# Side-chain substitutions in a minibinder against a papain-family peptidase

The binder covered a surface made of the target's N-terminal helix, several strands and the loops around them, where hydrophobic side chains lay among polar groups. The target was a peptidase C1A papain C-terminal domain-containing protein from rosids, and the binder was a helical minibinder of 71 residues. Every structure and binding outcome described here was predicted by modeling, and none was measured.

Target sequence: SNTQSSDYLAATISGYETIPSNDEEALLKAVSQQPVSTVIDGSGYVFKYYSGGVFDGECGTEMSHAVAIVGYGINEEGTKYWLVKNSWGESWGENGYMRIKRDVDAPEGMCGLARLAFYPLA

Starting binder sequence: MVVYGERKIKRQLKGLREMRATIRGMIKEIDDSDDPDDPDSSEEKSILEEMLEVLDDMEEDLEKQLKAAEQ

Folding the sequences together gives this model.
């Protein structure tokens, strides 16, 4: 059922374009053109208590929490990141935003953010 | 944060509205189903409701950008 639910969401949402799964390069190209919706593993305590910096803590790849990727960059130490908008209010993270490590070894991306990403059709 | 041009923002806002309508339709299908309180249906609905919150936040950010671009 969970497998069917994930497939149902991916197959039946109209008005959007999906980004090739597990491909942070394709994701970067999409984010450079528009905000991108994605589903991440937001279930871990390290994620829930994130307060700042570029997140590279423990998280899985369970698709359990929807967020928006609204940008990307490189910090002063050369660490690449995605800029993520969360829906947990301005007191979480960096004024409601999160910088999460980009171009990691795992193809799913940090917290699985590259597994199921999509954006509204132009 | 990536800043978009005015025409692109308007197209993105239209797309967001269509995506929101589709997601609301999916939630309504769950609500109208034979067993809307089934654990799998409840989990799907929760994820869909989170997507609506994300789309609302994205729309707000794009509208602010649009107003700034119009001066």

Initially, the binder's first helix laid Met19 against target Tyr16 and Pro120, and Met26 against target Leu9 and Ile13. Its second helix ran from target Leu9 past His65 and Ala66 to Tyr97, which the binder's N-terminal loop also reached. Each trial applied substitutions to the running best and was compared with it.

## 1. Leu48Val and Glu50Phe

With Leu48Val and Glu50Phe in the second helix, computed binding went down. Leu48 had rested on target Leu9, while Glu50 had hydrogen-bonded to target His65 and the Ala66 backbone. The variant could not be placed reliably. Valine's shorter reach or phenylalanine's inability to make those bonds might have been responsible.

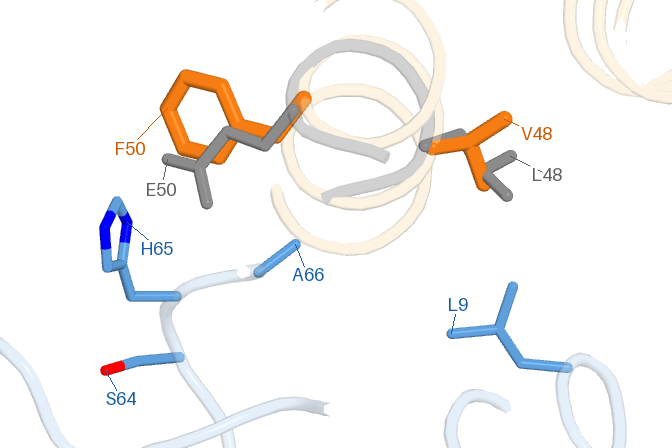
Leu48Val and Glu50Phe overlaid on the earlier pose, with old side chains gray, new ones orange, and target Leu9, Ser64, His65 and Ala66 blue. Here and below, any dashes link polar atoms that lie close in one sampled model; a bond that most other predictions lack is treated as absent in the text.

## 2. Val54Ser

Val54Ser improved predicted binding and became the running best. In the second helix, valine had lain against target Val67 and Ala68; serine lay against Ala66 and Val67 and hydrogen-bonded to target Ser37. A small hydroxyl-bearing side chain apparently suited this partly polar site. Elsewhere, binder Val2, Tyr4 and Glu53 gained contacts.

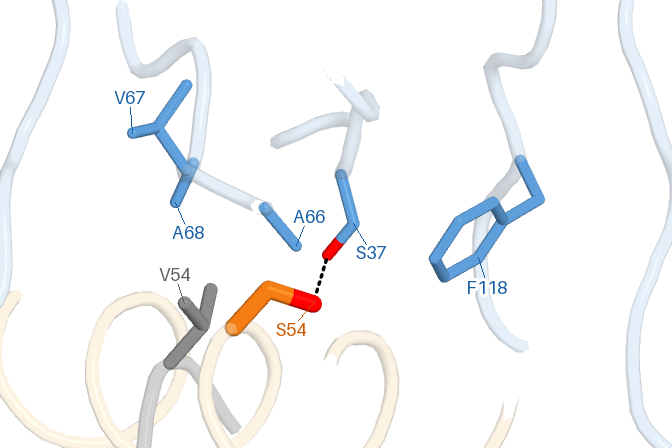
Val54Ser among target Ser37, Ala66, Val67 and Ala68.

## 3. Tyr4Met and Lys64Tyr

Tyr4Met with Lys64Tyr underperformed in silico. Tyr4, in the N-terminal loop, had covered target Gln33 to Pro35 and hydrogen-bonded to the Val31 backbone, whereas Lys64, in the second helix, only grazed target Tyr97. No dependable pose emerged. Losing the aromatic ring was a plausible cause, though it was not tested alone.

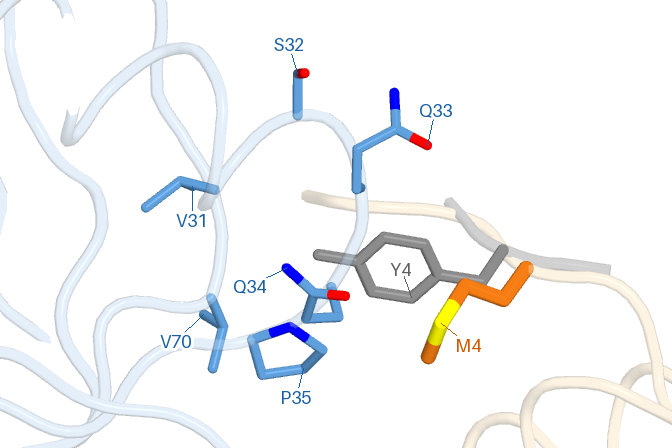
Tyr4Met beside target Val31 to Pro35.

## 4. Gln12Glu and Glu50Arg

Gln12Glu and Glu50Arg together were strongly disfavored by the calculation, and the binding geometry became uncertain. Gln12, in the first helix, had hydrogen-bonded to the target's Gln33 backbone, and Glu50 to its Ala66 backbone. Glutamate cannot donate a hydrogen bond as glutamine does, and arginine reversed the charge beside target His65; either could have mattered.

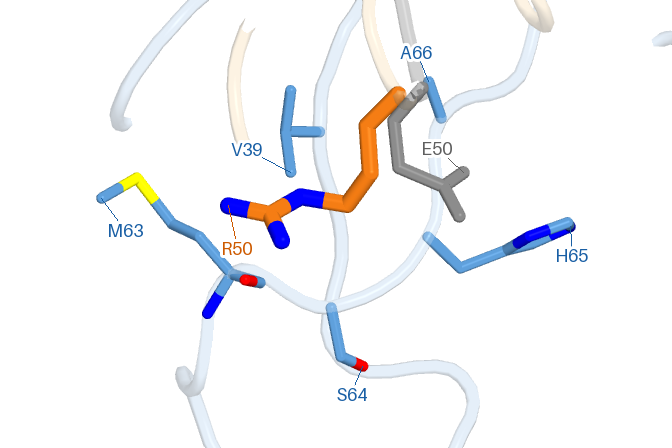
Glu50Arg overlaid on the earlier pose near target Ser64, His65 and Ala66.

## 5. Ser54Glu

Ser54Glu sharply reduced predicted binding. Serine had bonded to target Ser37 and fitted against Ala66 and Val67, but glutamate yielded no trustworthy complex. This position probably lacked room for a longer side chain or penalized a buried charge.

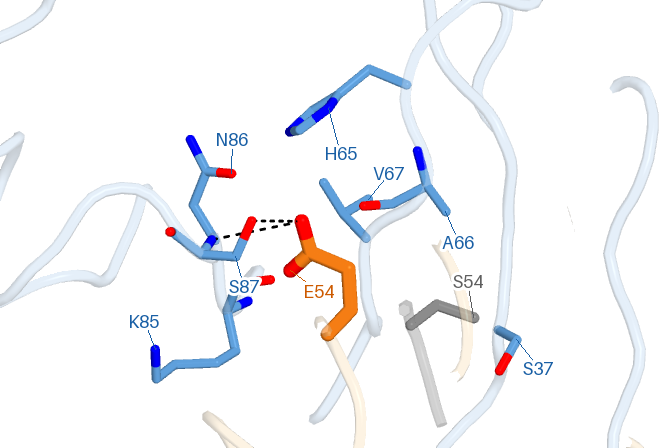
Ser54Glu near target Ser37, Ala66 and Val67.

## 6. Gly15Leu and Leu16Met

After Gly15Leu and Leu16Met in the first helix, computed binding went down. Both original residues had only brushed target Pro120, and the variant had no well-defined pose. Those faint contacts explained little, although a leucine replacing glycine might have crowded the interface.

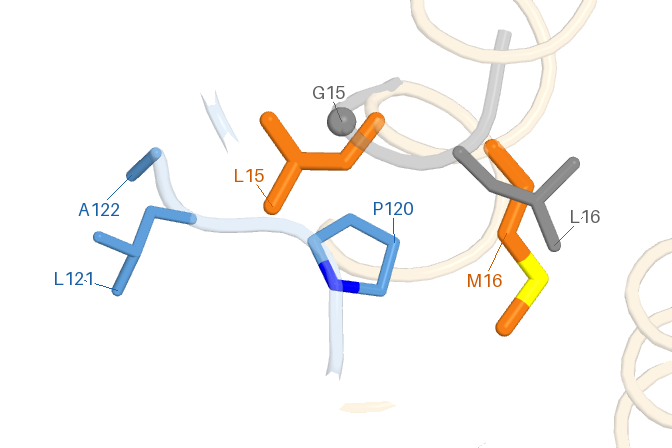
Gly15Leu and Leu16Met beside target Pro120, Leu121 and Ala122.

## 7. Tyr4Trp and Asp57Ser

Tyr4Trp with Asp57Ser outperformed the running best in silico, and both were carried forward. Tryptophan lacked tyrosine's bond to target Val31 in this model but spread across Ser32 to Pro35. In the second helix, Ser57 gave up aspartate's salt bridge with target Lys85, stayed against that residue and hydrogen-bonded to the Asn86 backbone. Binder Lys64 also gained a salt bridge with target Glu90. The broader ring or the new bonds could have supplied the benefit.

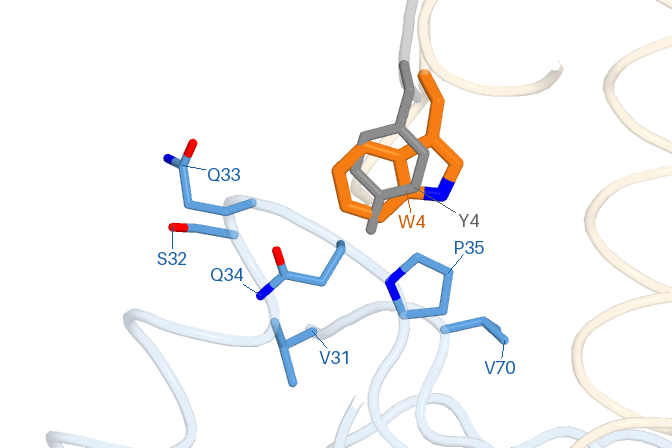
Tyr4Trp alongside target Ser32, Gln33, Gln34 and Pro35.

## 8. Trp4His and Glu44Ser

Predicted binding was reduced by Trp4His with Glu44Ser. Histidine bonded to the target's Gln33 backbone but covered only that residue. Ser44, in the second helix, reached target Tyr8, where glutamate had made no lasting contact. The binder shifted, and its Met1 and Val2 lost target Tyr72, suggesting that a large ring helped anchor the loop.

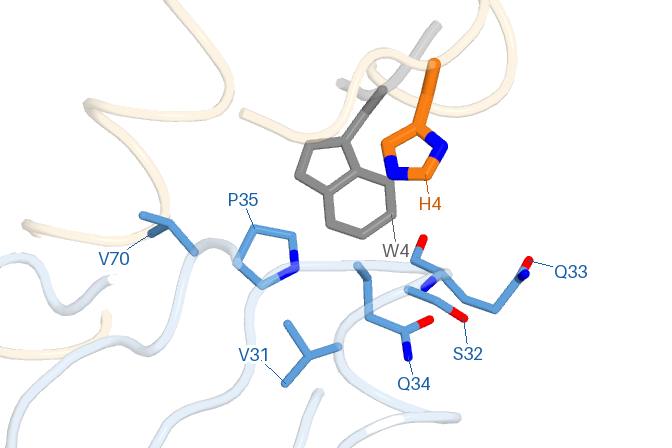
Trp4His beside target Val31 to Pro35.

## 9. Gln12Asn and Glu44Lys

The combination of Gln12Asn and Glu44Lys underperformed badly in silico, leaving the binder's placement unresolved. Gln12 had rested on target Gln34, and Glu44 had no stable partner. Asparagine's weaker preference for helices might have contributed, but these sparse contacts did not explain so large a decline.

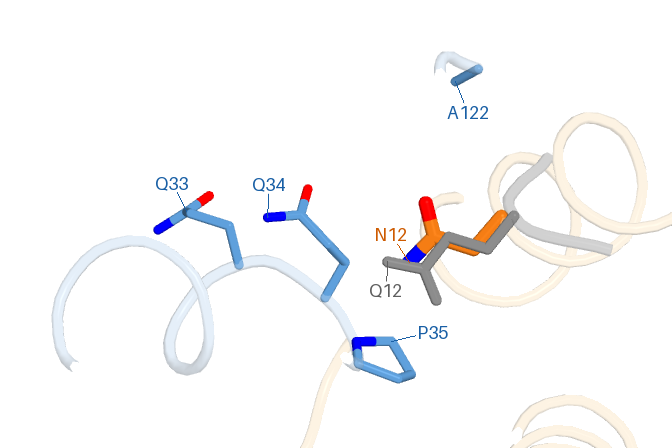
Gln12Asn near target Gln33, Gln34 and Pro35.

## 10. Glu53Tyr and Lys64Tyr

Glu53Tyr and Lys64Tyr, both in the second helix, were jointly disfavored by the calculation. Glu53's hydrogen bond to target Ser87 gave way to a glancing touch, and Tyr64 found nothing to replace lysine's salt bridge with target Glu90. Binder Met1, Met51 and Asp61 also lost contacts. Neither ring appeared to find a surface to cover.

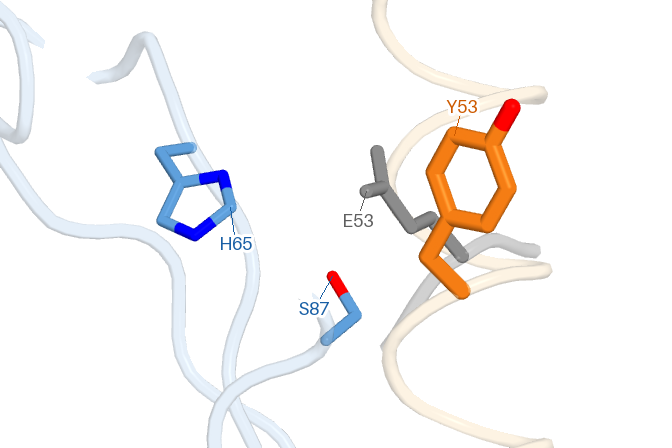
Glu53Tyr near target His65 and Ser87.

## 11. Glu44Arg and Asp61Val

With Glu44Arg and Asp61Val, computed binding went up substantially, giving a new running best. Arginine lay against target Ser5 and Tyr8, which glutamate had not engaged. In the second helix, Val61 surrendered aspartate's hydrogen bond to target Tyr97 and nestled against Val70 and Lys85. Binder Met1 gained contact with target Val70 and Tyr97, and Val2 formed a backbone hydrogen bond with Val70, while the Lys64 salt bridge disappeared. Removing a charge beside Val70 may have helped the loop settle, although arginine's share could not be separated.

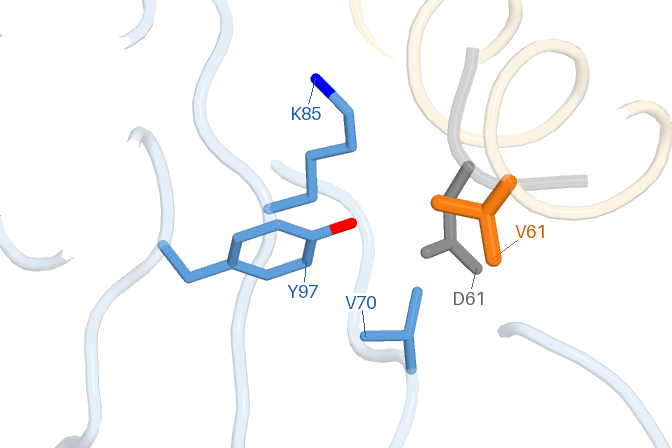
Asp61Val among target Val70, Lys85 and Tyr97.

## 12. Glu53Lys

Glu53Lys left predicted binding essentially unchanged and was not retained. Lysine lost glutamate's hydrogen bond to target Ser87 and found no consistent partner. That bond therefore seemed dispensable, and its loss alone was unlikely to explain trial 10.

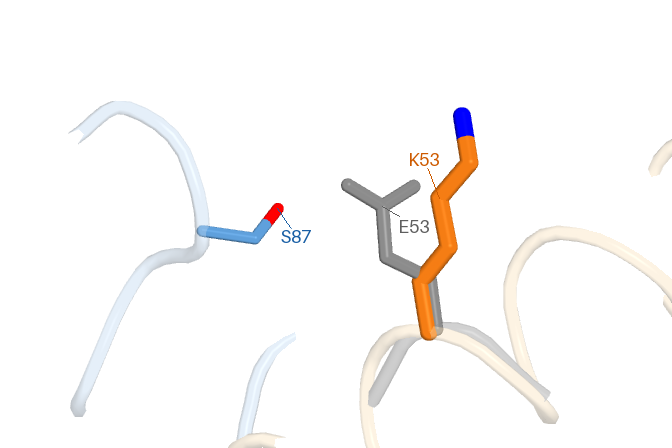
Glu53Lys beside target Ser87.

## 13. Glu43Arg and Glu60Asp

Glu43Arg with Glu60Asp reduced predicted binding. Glu43, early in the second helix, had hydrogen-bonded to target Asn2 and Ser5; arginine only skimmed that region. Further along, Asp60 preserved glutamate's salt bridge with target Lys85. Position 43 was thus the likelier cause, since the start of a helix, here the target's, generally suits a negative charge.

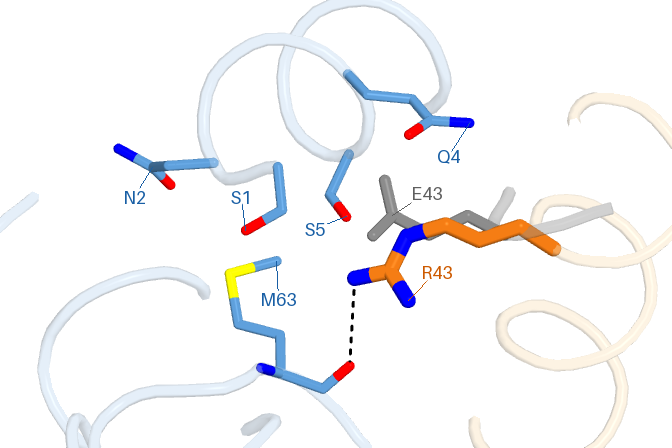
Glu43Arg near target Ser1, Asn2, Ser5 and Met63.

## 14. Glu50Asp and Ser54Pro

Glu50Asp and Ser54Pro together underperformed in silico. The shorter aspartate kept the bond to the target's Ala66 backbone but lost Ser64 and His65. Proline touched target Ser37 and Ala66 to Ala68, yet could not reproduce serine's hydrogen bond and may have strained the helix. Binder Asp40 and Glu43 also lost bonds to the target's N-terminus.

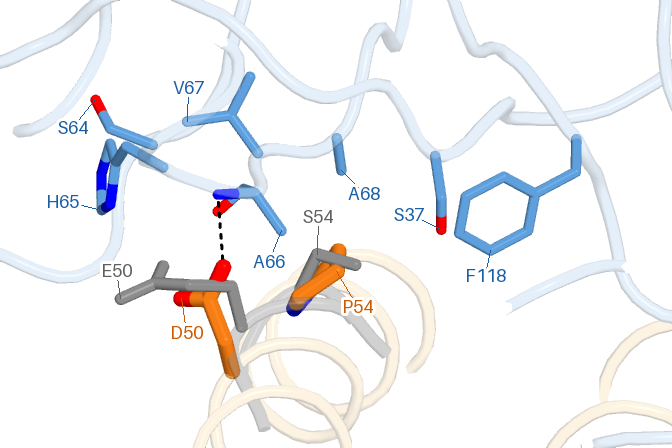
Glu50Asp and Ser54Pro near target Ser37 and Ser64 to Ala68.

## 15. Val2Thr, Met19Val and Ile47Val

When Val2Thr, Met19Val and Ile47Val were combined, computed binding went down. Thr2 retained the backbone bond to target Val70 but exchanged Tyr72 for Ser32. Val19 kept target Pro120 and gained Gly15, while losing Tyr16 and Phe118. In the second helix, Val47 lost isoleucine's contacts with target Leu9, Val39 and Met63. Thinner hydrophobic packing offered a reasonable explanation.

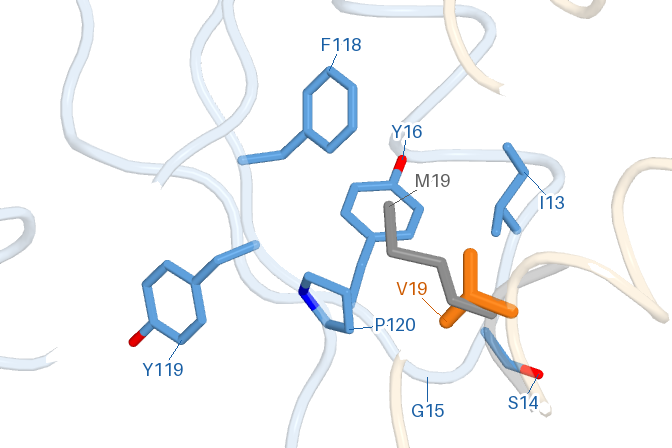
Met19Val near target Gly15, Tyr16, Phe118 and Pro120.

## 16. Lys8Glu and Leu55Phe

The pairing of Lys8Glu and Leu55Phe was disfavored by the calculation. Position 8, in the first helix, remained at the fringe of target Gln33. In the second helix, phenylalanine pressed on target Phe118 and Pro120, where leucine had made little contact. However, binder Met19 lost Phe118, and Asp40 and Glu43 lost hydrogen bonds, so the added bulk may have displaced existing contacts.

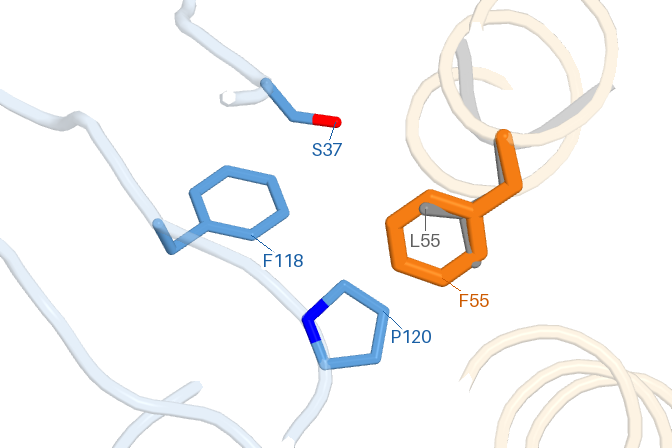
Leu55Phe among target Ser37, Phe118 and Pro120.

## 17. Glu43Asp and Glu53Phe

Predicted binding was reduced with Glu43Asp and Glu53Phe. Aspartate kept the charge but lost glutamate's bonds to target Asn2 and Ser5, while Phe53 scarcely reached target Ser87. Because the Ser87 bond had seemed expendable, insufficient reach at position 43 was plausible, though a cost from the aromatic ring remained possible.

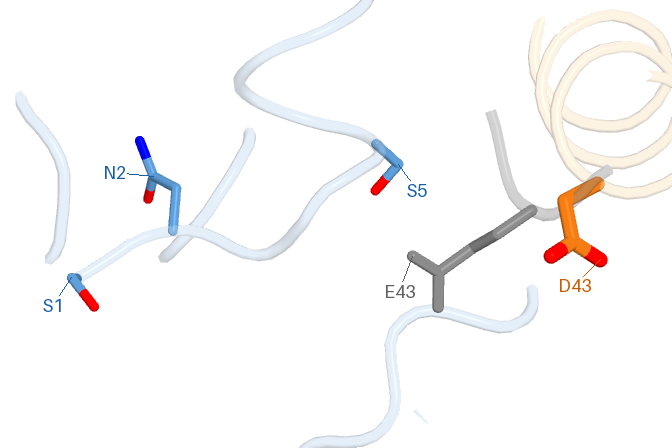
Glu43Asp near target Ser1, Asn2 and Ser5.

## 18. Gln12Thr, Met19Leu and Thr22Glu

Gln12Thr, Met19Leu and Thr22Glu, all in the first helix, improved predicted binding and were kept. Thr12 lost glutamine's bond to the target's Pro120 backbone and made only light contact. Leu19 exchanged target Phe118 for Gly15 but, unlike valine, retained Tyr16 alongside Pro120. Where threonine had simply touched target Ser14, Glu22 lay against Ile13 and hydrogen-bonded to the Ser14 and Gly15 backbone. These bonds may have outweighed the losses, although no substitution was isolated.

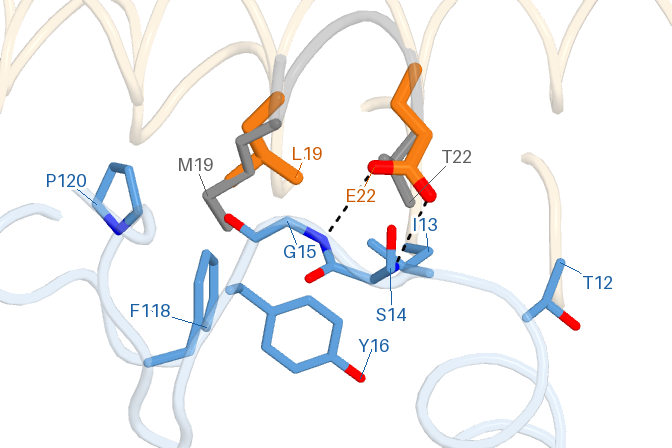
Met19Leu and Thr22Glu beside target Ile13 to Tyr16, Phe118 and Pro120.

## What the predictions favored at this surface

The design from trial 18 was the overall best, with a confidently modeled interface and far better predicted binding than the start. It carried Tyr4Trp, Gln12Thr, Met19Leu, Thr22Glu, Glu44Arg, Val54Ser, Asp57Ser and Asp61Val.

Final binder sequence: MVVWGERKIKRTLKGLRELRAEIRGMIKEIDDSDDPDDPDSSERKSILEEMLESLDSMEEVLEKQLKAAEQ

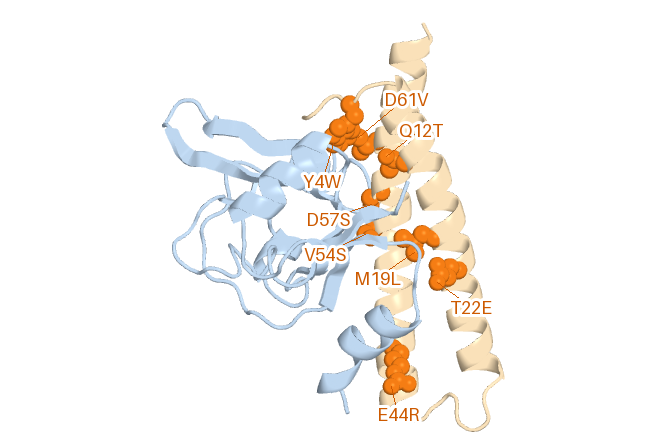
The final complex, with the target pale blue, the binder pale orange and side chains differing from the start as orange spheres.

The predictions favored a large aromatic at binder position 4, over target Gln33 to Pro35, and nonpolar residues at 1, 2 and 61 around target Val70. They also favored leucine at 19 against target Tyr16 and Pro120, and arginine at 44 against target Tyr8. Binder Met26, Ile47, Leu48 and Met51 covered the target's N-terminal helix and adjoining Ile13, while Met58 and Leu62 met target Pro35.

Polar positions appeared to need the appropriate length. The calculations preferred serine at binder positions 54 and 57, facing target Ser37 and Asn86, and glutamate at 22, 43 and 50, reaching the target backbone at Ser14 and Gly15, Asn2, and Ala66, respectively. Position 53 tolerated charge reversal.

The clearest feature to avoid was a long, charged side chain at binder position 54. Other disfavored designs replaced Glu43 or Glu50, shortened hydrophobic side chains at 19, 47 or 48, put smaller residues at 4, or added bulk at 15, 53, 55 or 64. Since only positions 53 and 54 were varied alone, the remaining preferences were inferences from combined substitutions.